Researcher: The target is small ribosomal subunit protein uS7c (rps7) from Euglena longa: MSTRKLQKRKILPNDSIYNSLLVSQTINKILSKGKKNIARYIFYKSMQNIEKIKNENPLDIFKKAVDNATPSIELRTQKRKKGQISKISIKTKLERRNKIALKFIINSAKKRSEKNIIQKLQGEILDAYNNTGAAVQKKEEIEKSKSPVNNNKKFISKNKKSKNKKQKKRLKRKKNIY

The starting binder is an antibody Fv, numbered sequentially along each chain: VH: QITLKESGPTLVKPTQTLTLTCTVSGFSLSSYYVHWIRQPPGKALEWLGVIYYSGSTDYNAAFMSRLTITKDNSKNQVVLTMNNMDPVDTATYYCARDGYDLRGYYFDYWGQGTLVTVSS VL: DIQMTQSPSSLSASVGDRVTITCKASQDISNYVAWYQQKPGKAPKLLIYAASSLQSGVPDRFSGSGYGTDFTFTISSLQPEDIATYFCQQYDNLPYTFGQGTKLEIK

What is the site like?

Modeller: It is largely helical. Target leucines L21, L22 and L94 lie among acidic D60, D67 and E95 and basic K63, K91, K93 and R97. All structures and effects on binding here are a model's predictions, presumably reasonable but not measured.

Researcher: With the starting Fv as the template, what do heavy-chain G99Y in CDR-H3 and light-chain Y96W in CDR-L3 do?

Modeller: The design scores as poorly as the template. Both substitutions add aromatic surface, but neither Fv settles into a reliable position on the target.

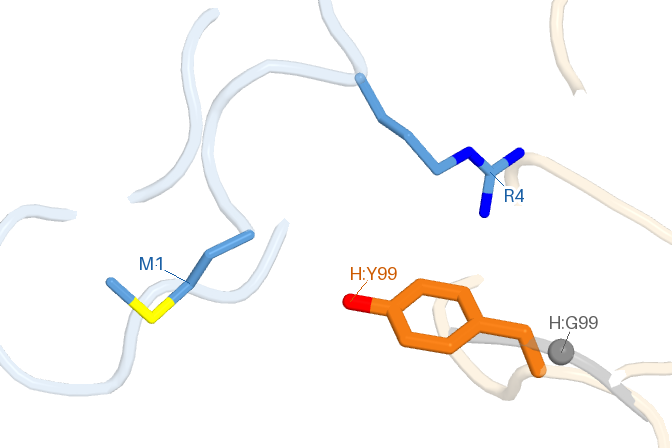
Heavy-chain G99Y is overlaid near target M1 and R4, with the old residue gray, the new one orange and the target's residues blue. Here and below, any dashes link polar atoms that lie close in one sampled model; the text counts only contacts that most of the models share.

Researcher: What about pairing heavy-chain G99Y with Y52W in CDR-H2?

Modeller: The score is equally poor. Even with a larger ring in CDR-H2, the placement is too uncertain to interpret.

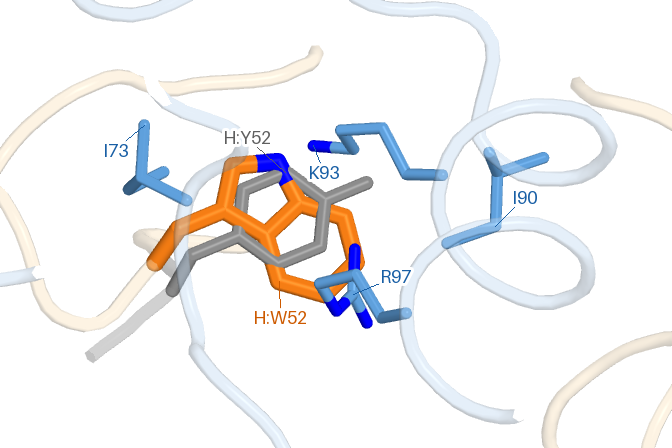
Heavy-chain Y52W is overlaid near target I73, I90, K93 and R97.

Researcher: And heavy-chain G99Y with R103Y, both in CDR-H3?

Modeller: Again it scores level with the template, which stays. The loop gains two rings and sheds a positive charge without finding a definite binding mode.

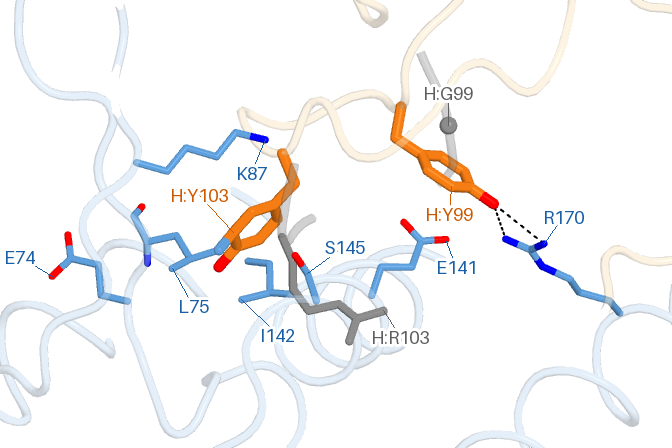
Heavy-chain R103Y and G99Y are shown with target residues including E74, L75, E141 and I142.

Researcher: What happens with heavy-chain S56R and L102F plus light-chain L94F?

Modeller: This is a far better predicted binder and becomes the template. In CDR-H3, heavy-chain F102 nestles against target L21, L22, Q25, E95, N98, K99 and L102, with a backbone hydrogen bond to N98. A flat ring plausibly fills this partly hydrophobic patch better than leucine.

In CDR-H2, heavy-chain R56 forms a salt bridge with target D67, though it approaches the like-charged R97. Light-chain F94 only grazes target R97. The substitutions arrive together, so none earns sole credit.

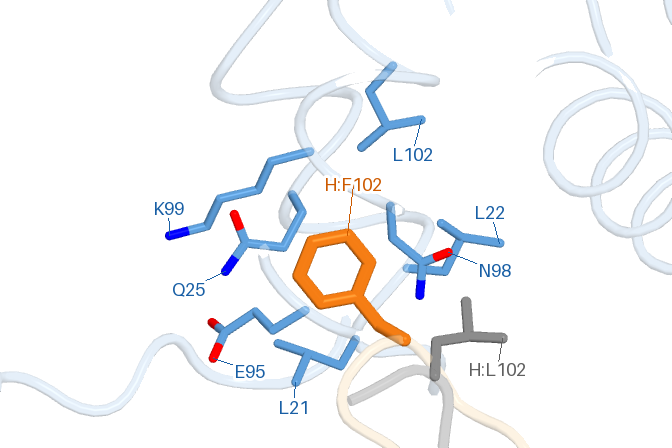
Heavy-chain L102F is overlaid among target L21, L22, Q25, E95, N98, K99 and L102.

Researcher: Suppose that template takes heavy-chain R56S and G99Y with light-chain F94L?

Modeller: It scores far below the template, and the defined binding mode disappears. The reversions remove the salt bridge to target D67 and the ring beside R97, while tyrosine replaces a glycine that has no stable contact. The cause is unresolved, but heavy-chain F102 evidently cannot hold this design in place.

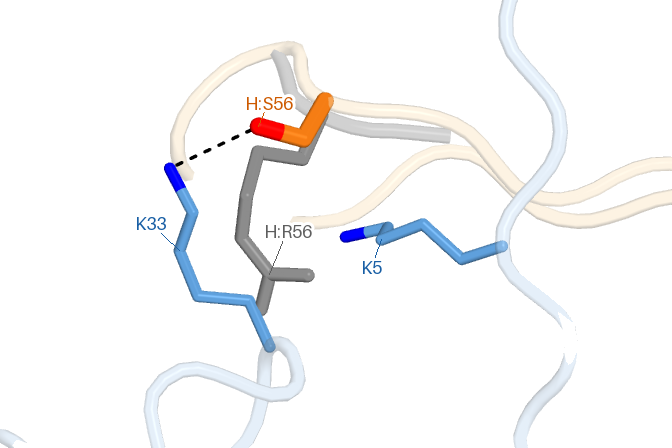
Heavy-chain R56S is overlaid near target K5 and K33.

Researcher: How about heavy-chain Y33N, Y53W, S54R and Y100S, spanning all three CDRs?

Modeller: The set is computed to be strongly unfavorable, leaving no dependable placement. In the template, heavy-chain Y33, Y53 and S54 all hydrogen-bond to target D67, the latter two through backbone, while heavy-chain Y53 and Y100 rest against target K63. Removing two rings and enlarging two other residues probably spoils that fit.

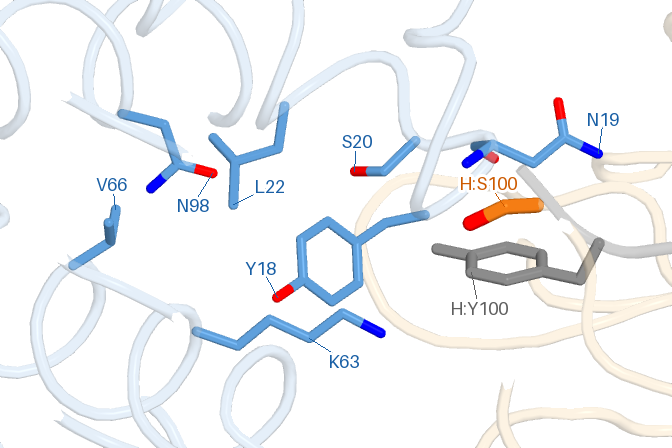
Heavy-chain Y100S is shown with target residues including S20, L22, K63 and N98.

Researcher: And heavy-chain Y53W, Y100W and R103N with light-chain F94E?

Modeller: That design is far inferior by the score, and its position becomes uncertain too. Tryptophans may be too bulky where the tyrosines meet target K63. Asparagine may not reach target L21 as arginine does, and glutamate replaces a hydrophobic ring with a charge. Any of these could contribute.

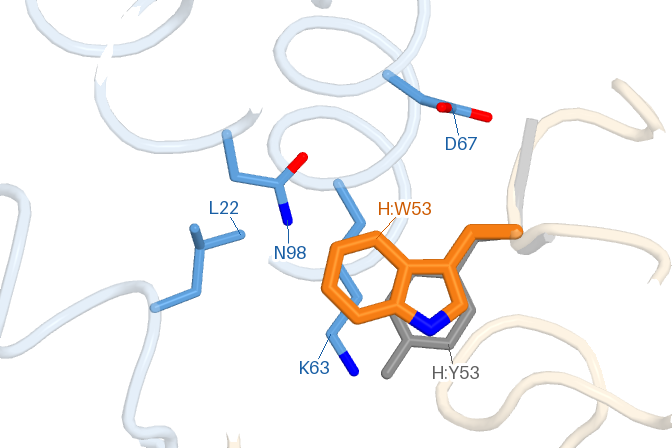
Heavy-chain Y53W is overlaid near target L22, K63, D67 and N98.

Researcher: What comes of heavy-chain R56S together with G99Y, Y106G, F107M and Y109V in CDR-H3?

Modeller: They are predicted to stabilize the complex greatly, giving a new template. Heavy-chain position 56 loses its salt bridge, but Y99 now hydrogen-bonds to target K63. The Fv shifts, and that lysine also gains a backbone hydrogen bond from heavy-chain Y100 and packing from D101. Light-chain Y67 reaches target Q7, while heavy-chain Y105 leaves target L94.

Heavy-chain positions 106, 107 and 109 make no lasting contact before or after, so they may act by reshaping the loop. Since the earlier designs carrying G99Y bring no gain, any benefit from it seems to depend on its surroundings.

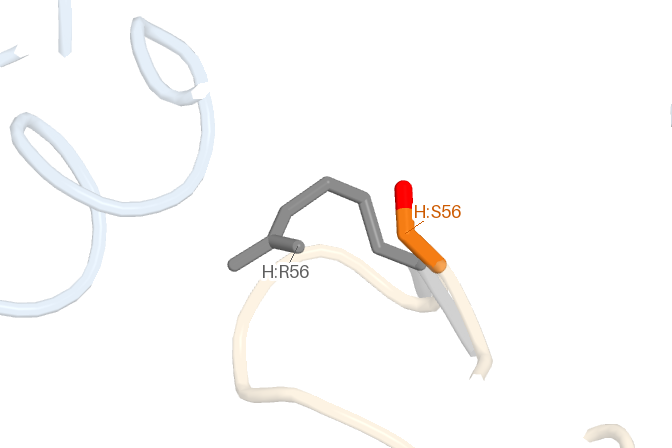
Heavy-chain R56S is overlaid with no target residue near enough to draw.

Researcher: What about heavy-chain M64S, in the framework, with R103K?

Modeller: It scores about the same, so the template stays. Serine loses methionine's faint contacts with target Q167 and L171. Lysine lies against target L21 as arginine does and adds a salt bridge to E95, but light-chain Y32 loses its hydrogen bond to that glutamate. The gains and losses may cancel.

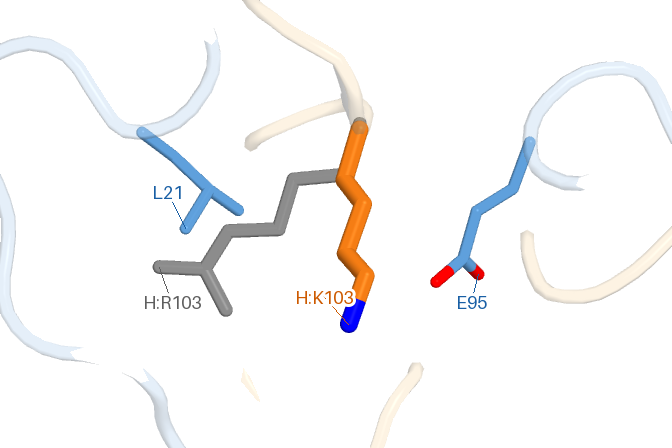
Heavy-chain R103K is shown beside target L21 and E95.

Researcher: And heavy-chain S56R with light-chain N93E in CDR-L3?

Modeller: The pair is computed to be roughly neutral and is not kept. Unlike serine, arginine reaches the target, hydrogen-bonding to the backbone of D67 and T70 and pairing with E143, though nearby R97 and K139 may repel it. Glutamate trades asparagine's packing against target K93 for glancing contacts with K91, K93 and L94.

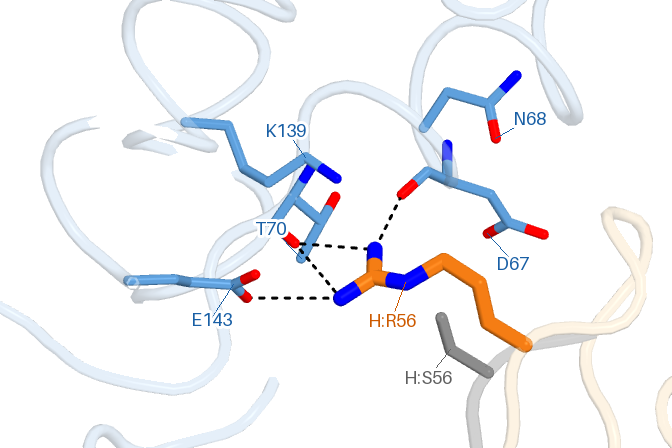
Heavy-chain S56R is shown with target D67, N68, T70, K139 and E143.

Researcher: How do heavy-chain V50I and light-chain N93S fare?

Modeller: Predicted binding hardly changes, and the template stands. Neither valine nor isoleucine at this CDR-H2 position holds a target contact. The serine sits against target T92 instead of K93, and heavy-chain D58 loses its salt bridge to target K91, at no evident net cost.

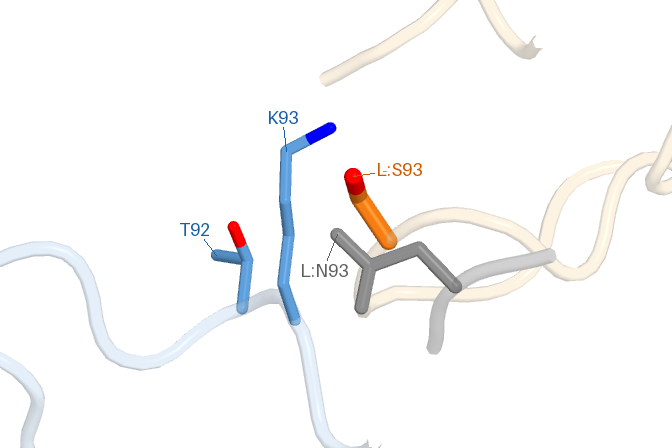
Light-chain N93S is shown beside target T92 and K93.

Researcher: What if heavy-chain S56R comes with S30T in CDR-H1?

Modeller: The design scores about level and is set aside. Threonine, like serine, only brushes target D60. Arginine again pairs with target E143 and hydrogen-bonds to the T70 backbone, but lies against K139 and K160, whose positive charges may offset the gain.

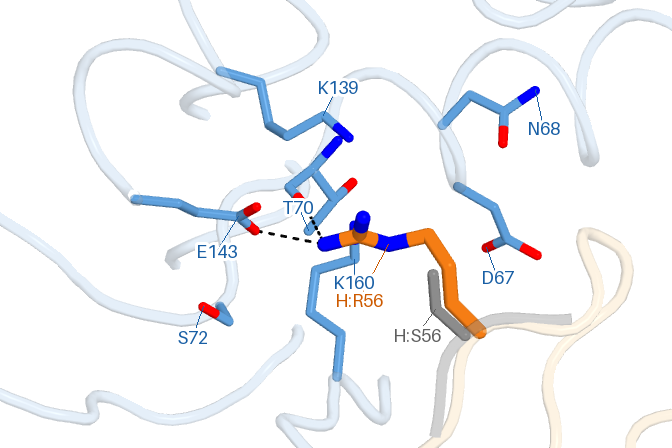
Heavy-chain S56R is overlaid near target residues including T70, K139, E143 and K160.

Researcher: And heavy-chain G55D and S56N with light-chain A50K in CDR-L2?

Modeller: This design scores slightly above the template and replaces it. Asparagine just reaches target D67 and K139, where serine has no stable contact. The other two positions remain without steady partners, and heavy-chain S54 loses its backbone hydrogen bond to target D67. The contacts do not explain the small gain.

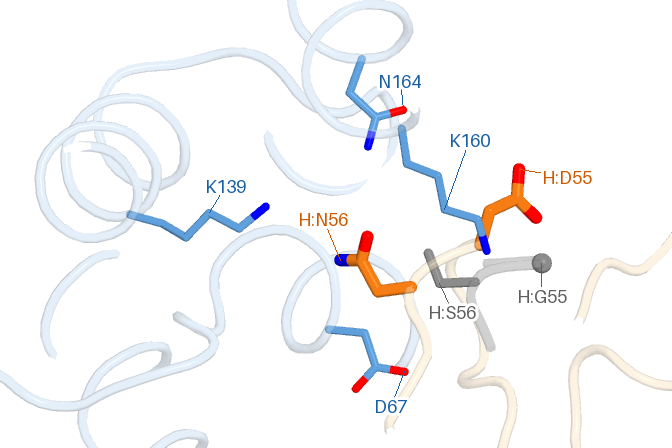
Heavy-chain S56N and G55D are shown with target D67, K139, K160 and N164.

Researcher: What does heavy-chain D58Q in CDR-H2 do alone?

Modeller: It makes a poorer predicted binder, so aspartate stays. Aspartate forms salt bridges with target K91 and R97, whereas neutral glutamine merely skims K91. As the Fv shifts, heavy-chain Y33 and Y52 gain contacts with target R97, but light-chain D92 loses its salt bridge to target K93, and heavy-chain F102 its packing against target E95. The negative charge probably helps anchor the Fv on this basic patch.

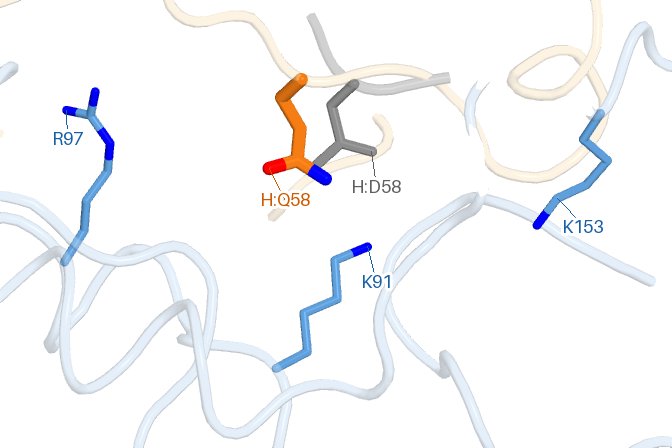
Heavy-chain D58Q is shown with target K91, R97 and K153.

Researcher: Which design is best overall?

Modeller: The current template, which is far superior to the start by the score and has a confidently predicted interface. It carries heavy-chain G55D, S56N, G99Y, L102F, Y106G, F107M and Y109V, plus light-chain A50K and L94F.

Its sequence is: VH: QITLKESGPTLVKPTQTLTLTCTVSGFSLSSYYVHWIRQPPGKALEWLGVIYYSDNTDYNAAFMSRLTITKDNSKNQVVLTMNNMDPVDTATYYCARDYYDFRGYGMDVWGQGTLVTVSS VL: DIQMTQSPSSLSASVGDRVTITCKASQDISNYVAWYQQKPGKAPKLLIYKASSLQSGVPDRFSGSGYGTDFTFTISSLQPEDIATYFCQQYDNFPYTFGQGTKLEIK

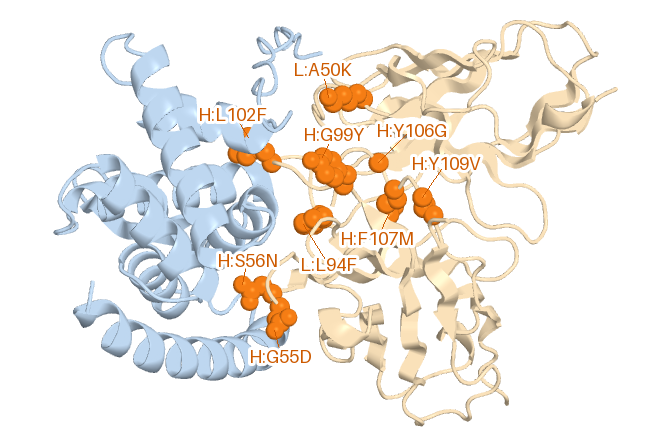
The whole complex is shown with the target pale blue, the binder pale orange and side chains that differ from the start as orange spheres.

Researcher: So what does this target want from a binder?

Modeller: The predictions favor an aromatic center flanked by complementary charges. Heavy-chain F102 fills the patch around target L21 and L22, and heavy-chain D101 hydrogen-bonds to their backbone. Heavy-chain tyrosines 33, 52, 53, 99 and 100 cover target K63, D67 and L94, with light-chain F94 also meeting that leucine.

Among the charges, an acid at heavy-chain 58, facing target K91 and R97, has the clearest support. Light-chain D92 pairs with target K93, and either arginine or lysine suits heavy-chain 103 beside target E95. Heavy-chain 56 and light-chain 93 appear tolerant.

The predictions argue against neutralizing heavy-chain D58. They also discourage shrinking or enlarging the tyrosines around target K63 and D67, although that evidence comes only from combined substitutions.